# Tuning a minibinder against a DUF177 protein

The starting design is a helical minibinder of 77 residues, modelled with its first two helices and their connecting loop against a DUF177 domain-containing protein from Chloroflexota.

Target: MHINVAQLLKEPIGSSRSYQIDESLDMDNINAVKGEVTLIRTNRGLMAKGEITASVTGTCSRCIRSIDYEVSYDFEEECLPSVNASEALSLPDQTDSITIDESQMVDLSEVIRQYTLLTMPVKPLCRPDCAGICPSCGHDLNQGPCRCPSHTYDQRWAKLIRSGKESKT

Starting design: SIYKIIVKNPLKVFQEILEELNSKSKKKRLEMLFKKFIEFVDEVLDEYPDDSEIRKEVIEFYKEFLEKFLKVWEKKQ

Modelled complex:
């Protein structure tokens, strides 16, 4: 998502503009992004303040089912003009800020992607009390107890004991 | 196995995010990642206090992640 900032860059320090974000995305399980970004003219370039809600697809950490949910965050990031190679040798790492390109455009896609990933819960759940899956058969225990024969090892043990008795003749 | 999905896969996600932030991010976002990693470690250790295999795996991943994180952090200096 790109924002043309040419006019804002000509305005006095402290001038601001707000932009509505409502985009469908197809990257890194991020389906859509909505919100508002305010750009504020600073002495070095711009300050971007965003309030974002992202629609994401994850995997339940207990039952492994696909889940769609929303995450919300705010961010504050500096936008700085590009610099030539000789100036870059004396400056901090340029990857620490959003770049205002030669066409005076700002691309917020990477920052929004990173903040969305950092805001997503590490252990998302389809529901707070998810029972998960049976480790033997993969049955969704939220639908009831599994009928996996693995918990019938006593039955196999009983058969083995009976076979031992019968073969002693 | 289920422990691989619950423990190993999320830990690998932290390492993948760290690699991505190394090339295109601020220290601020690196701090956010580290805080989330610590929260995850604490949550797993609290959730499985008696599972020695899970605890061993988490501690080993914590050490590996911390080593990589400090290398990325020092490069941003």

The binder's R29, M32, L33 and K36 gather around the target's helical Y115 and L118, while its F40 rests on a target loop at V122 and K123. Salt bridges reach the target's E77, R113 and K123. All structures and binding effects here come from computation, not experiment. Each candidate adds binder mutations to the parent sequence, the best design so far.

1. Q: Is K36F/F40K/V44Q a predicted upgrade over the parent sequence? A: No, it's a large downgrade, with no reliable pose. K36 had hydrogen-bonded to the target backbone at L118 and M120, which phenylalanine's side chain cannot do. F40K puts a charge where a ring lay against the target's V122. Either could be responsible; V44 had no lasting contact.

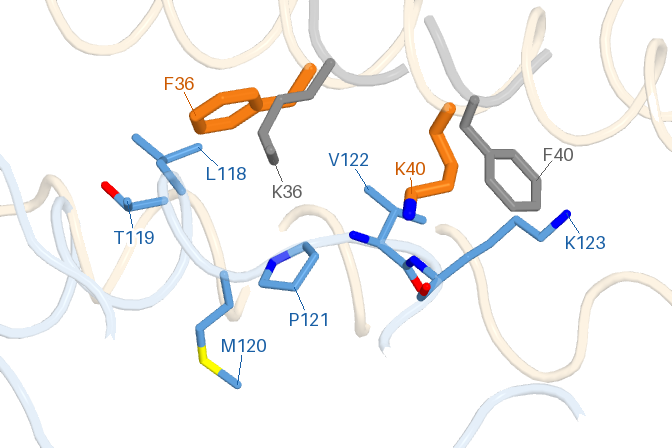
K36F/F40K laid onto the parent's pose near target L118, M120, V122 and K123, with old side chains gray, new ones orange and target residues blue. Throughout, dashed lines are the polar contacts of just the one model drawn; the discussion ignores those that don't recur across predictions.

2. Q: Is predicted binding better after K24F/K36M, or not? A: Not. It's far worse, and the binder's placement becomes uncertain. K24 had leaned on the target's acidic E110, an unlikely partner for phenylalanine. Methionine also lacks K36's hydrogen-bonding amine, a loss shared with candidate 1.

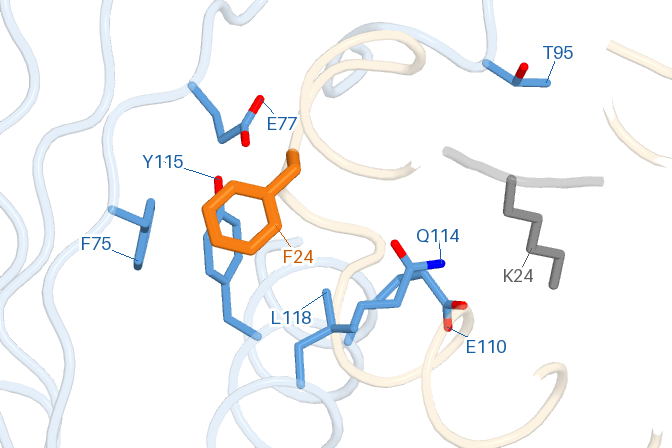
K24F laid onto the parent's pose near target T95, E110 and Q114.

3. Q: What is the expected affinity change for E20Q/L21F/R29D? A: A large decrease, without a dependable pose. E20 had paired with the target's R113, L21 touched its Q114, and R29 engaged its E77, Q114, Y115 and L118. Aspartate facing E77 would turn attraction into repulsion, making R29D a plausible, though unisolated, cause.

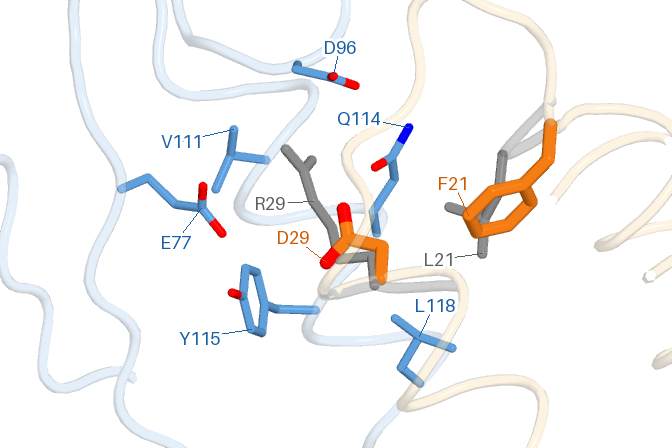
R29D/L21F laid onto the parent's pose near target E77, Q114, Y115 and L118.

4. Q: What is the net predicted effect of V13Y on binding? A: A net gain. Valine made no lasting contact, whereas tyrosine hydrogen-bonds to the target's L117 backbone and packs against its V122. A longer side chain with a polar tip apparently bridges the gap. This becomes the parent sequence.

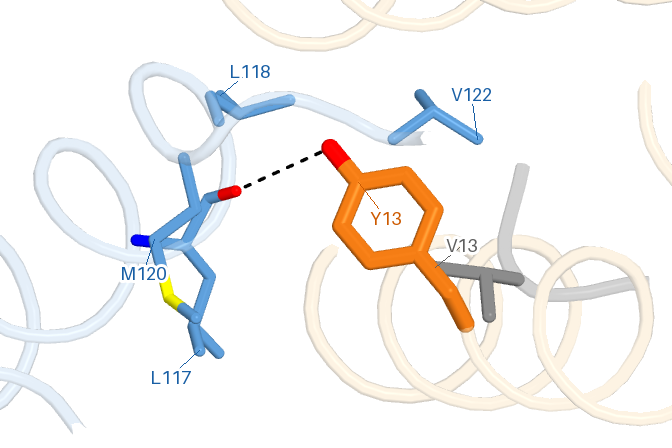
V13Y beside target L117, M120 and V122.

5. Q: Up, down, or flat: where does E16Q/E19D/K75R send predicted binding? A: Up. None of the old residues held the target steadily, and only Q16 now grazes it, at M27, N29 and L117. These contacts do little to explain the gain. All three mutations are carried forward.

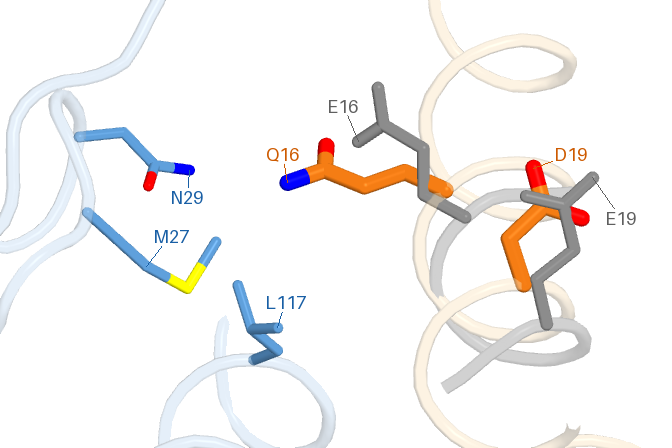
E16Q/E19D with target M27, N29 and L117.

6. Q: Is K28Y an upgrade for modelled binding? A: No, it's a steep downgrade, leaving no trustworthy pose. K28 had formed a salt bridge with the target's E77 and a hydrogen bond to its E76 backbone. A bulky, neutral ring probably cannot replace that charged attachment.

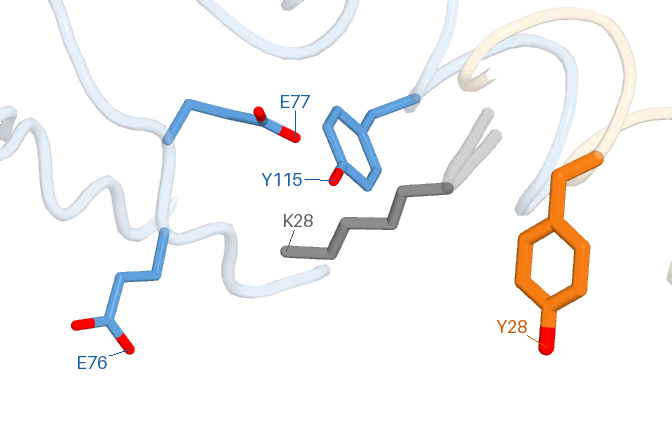
K28Y laid onto the parent's pose near target E76, E77 and Y115.

7. Q: Does Q16L/K27H make computed binding better, or not? A: Not. It's much worse, with no settled pose. Q16 had only brushed the target, and K27 bonded to the target's D96 through its backbone, which histidine retains. The contacts leave so large a loss unexplained.

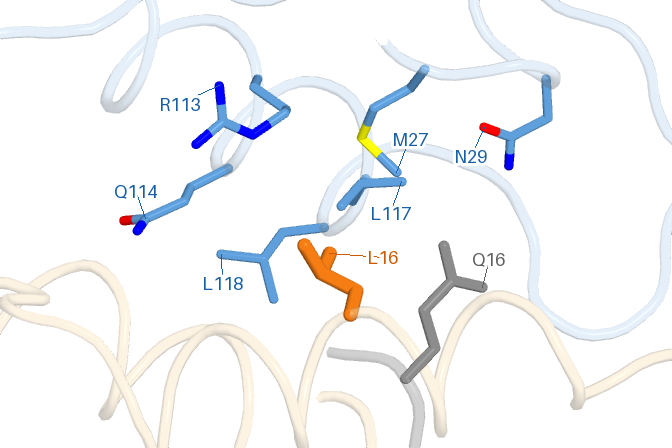
Q16L laid onto the parent's pose near target M27, N29 and L117.

8. Q: What affinity change is expected for Q16N/K28L? A: A decrease. N16 loses glutamine's light contact, and L28 merely skims the target's Y115 instead of bonding to its E76 and E77. The binder shifts. Together with K28Y, this suggests that position 28 needs its charge in this parent.

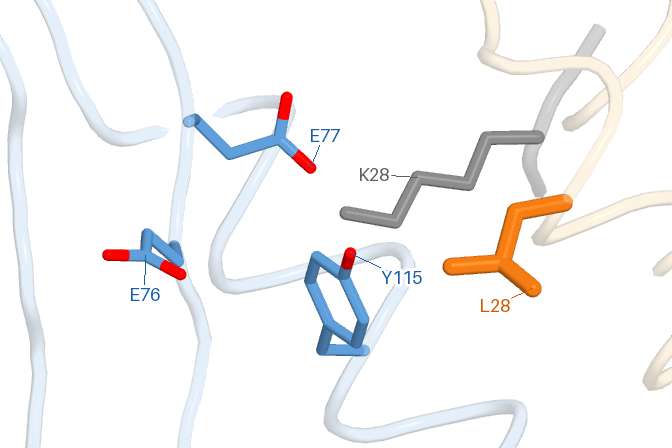
K28L with target E76, E77 and Y115.

9. Q: What net effect does E20I/K26S have on predicted binding? A: A net gain. Position 20 trades its salt bridge with the target's R113 for packing on Q114 and L118. S26 hydrogen-bonds to the target's E77, where lysine had contacted D96 and S97. The binder resettles, its K24 backbone and S25 now bonding to target Q114. Nonpolar packing and a closer loop fit may both help, and both mutations are kept.

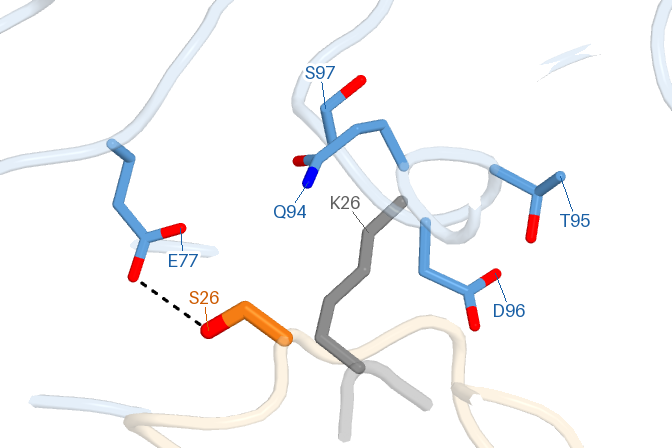
K26S with target E77, D96 and S97.

10. Q: Does I2R/S23H/S25I/E47D move modelled binding up, down, or leave it flat? A: Up. R2 gains a hydrogen bond to the target's G138 backbone, and H23 packs on its E110, which serine hardly reached. I25 gives up a hydrogen bond to target Q114, while D47 preserves the salt bridge with target K123. The new contacts may outweigh the loss, and all four mutations join the parent sequence.

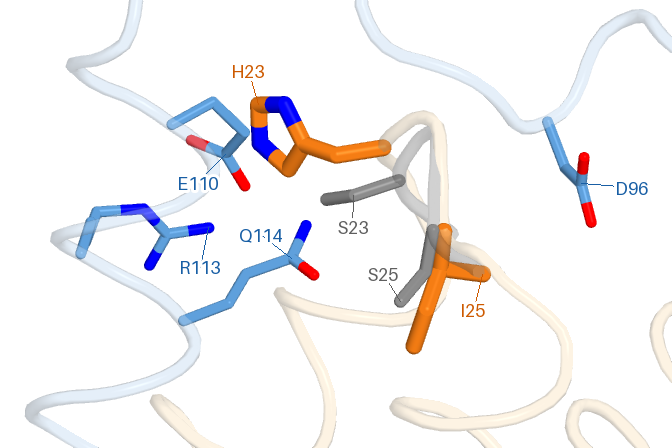
S23H/S25I with target D96, E110, R113 and Q114.

11. Q: Is I17L/I20E/L33I/F40M a predicted upgrade? A: No, it's a downgrade. I33 and M40 keep their predecessors' partners, target L118 and V122, but L17 loses packing on target L117. E20 pairs with the target's R113, yet leaves L118 and sits near the like-charged E110. The binder's D19 loses its own bridge to R113, so the acids may compete.

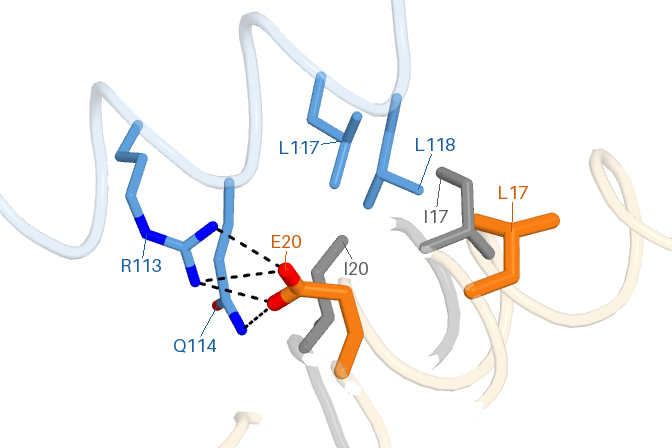
I20E/I17L with target R113, Q114, L117 and L118.

12. Q: Is computed binding better after K24R/E43H, or not? A: Not better; about unchanged, so the parent stays. R24 keeps most of lysine's contacts, exchanging a hydrogen bond to target T99 for one to the Q94 backbone. H43 still packs on the target's V122 and K123 without glutamate's salt bridge, hinting that this bridge is dispensable.

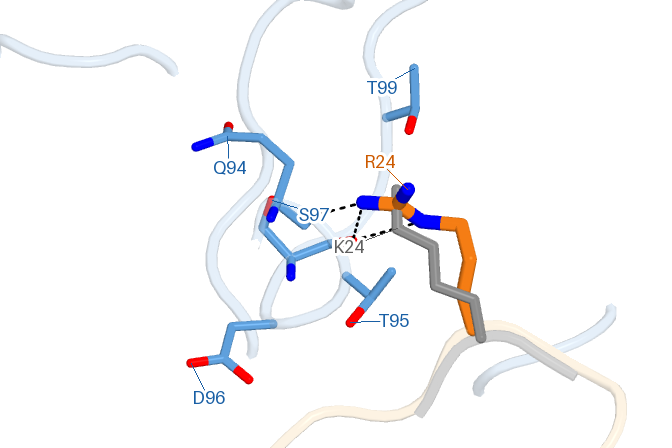
K24R with target Q94, T95, S97 and T99.

13. Q: What is the expected affinity change for N9R/K24R/R29D/D47N? A: A large decrease, and the pose is unreliable. N9 had touched the target's T59, and D47N removes a charge paired with its K123. K24R was tolerated in candidate 12. Suspicion again falls on R29D, which would set an acid against target E77, though it is not tested alone.

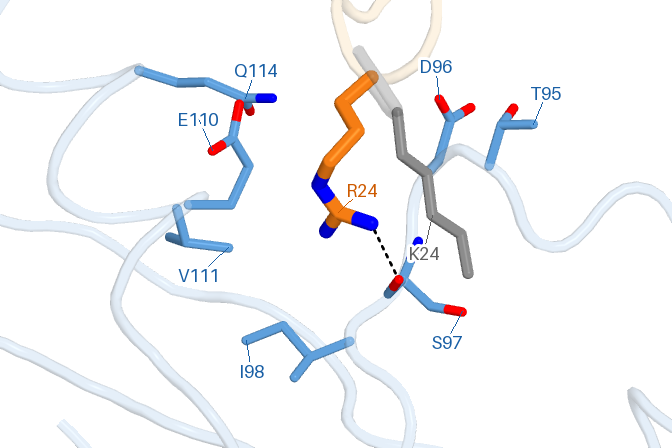
K24R with target T95, D96, S97 and Q114.

14. Q: What is the net effect of I17L/F40L/E43V on predicted binding? A: A net gain, giving a new parent sequence. L40 and V43 maintain packing on the target's V122, and V43 still meets its K123 without a salt bridge. L17 touches target L117 more lightly than isoleucine did. Compact nonpolar side chains may suit the V122 patch, but no added contact explains the gain.

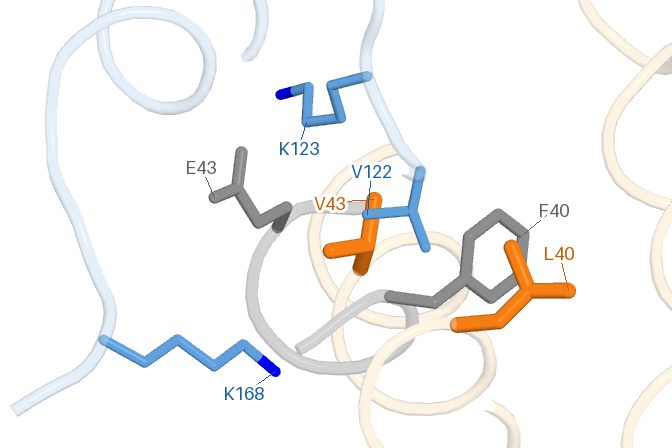
E43V/F40L with target V122 and K123.

15. Q: Up, down, or flat: how does K4E/N9E affect predicted binding? A: Flat, and the parent stays. Position 4 remains out of steady contact, and E9 rests on the target's T59 as asparagine did. Elsewhere, the binder gains contacts with target R156 and loses Q16's hydrogen bond to target N29, perhaps an even trade.

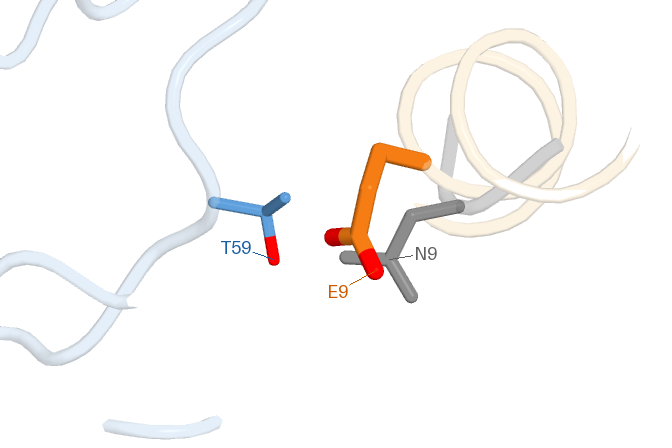
N9E beside target T59.

16. Q: Is K4R/I20D/D46E/D50E an upgrade for modelled binding? A: No, it's a large downgrade. Positions 4, 46 and 50 have no steady contacts before or after. D20 pairs with the target's R113 but abandons isoleucine's packing on Q114, L117 and L118. The binder shifts, and its Y13 loses its hydrogen bonds to the target backbone. As in candidate 11, an acid seems a poor substitute for that packing.

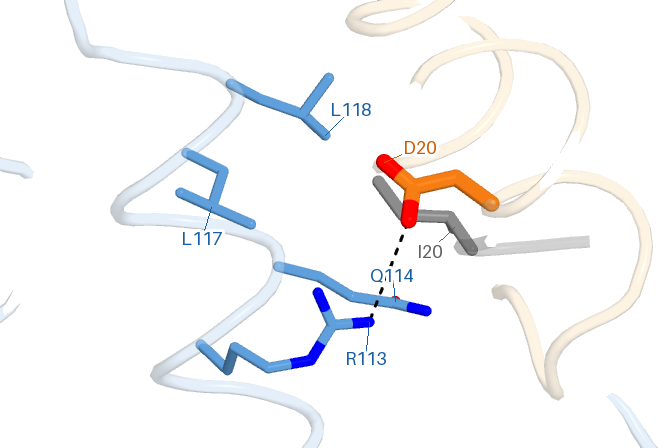
I20D with target R113, Q114, L117 and L118.

The best design overall is candidate 14, predicted to bind far better than the start, with a confidently modelled interface.

Final design: SRYKIIVKNPLKYFQQLLDILNHKISKKRLEMLFKKFIELVDVVLDDYPDDSEIRKEVIEFYKEFLEKFLKVWERKQ

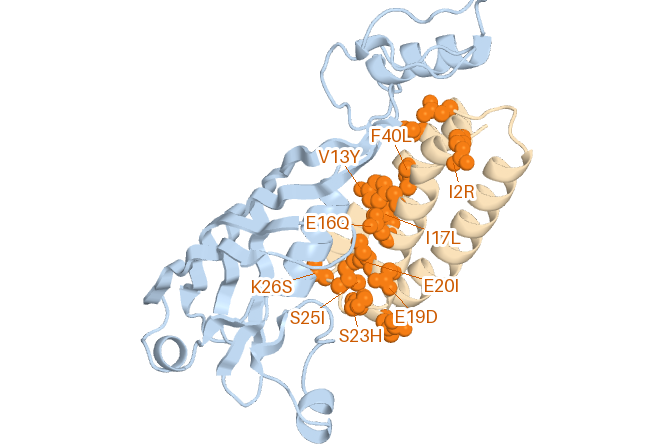
The whole final complex, target pale blue and binder pale orange, with side chains that differ from the start as orange spheres.

The predictions favor nonpolar cover for the target's L117, L118 and V122, supplied by binder I20, M32, L33, L40 and V43. They also favor long side chains whose polar tips reach the nearby target backbone: Y13, the only gain traced to a single mutation, and K36. Around this core, binder R29 and a small, polar S26 meet target E77, a basic residue at 24 holds the target loop around S97, and binder D19 and D47 pair with target R113 and K123.

The predictions argue against acids at binder positions 20 and 29 and nonpolar replacements for K36, although those mutations always came with others. They also caution against uncharged replacements for K28, at least in the earlier pose. On this target, a salt bridge seems a poor bargain when it costs packing on the exposed leucines.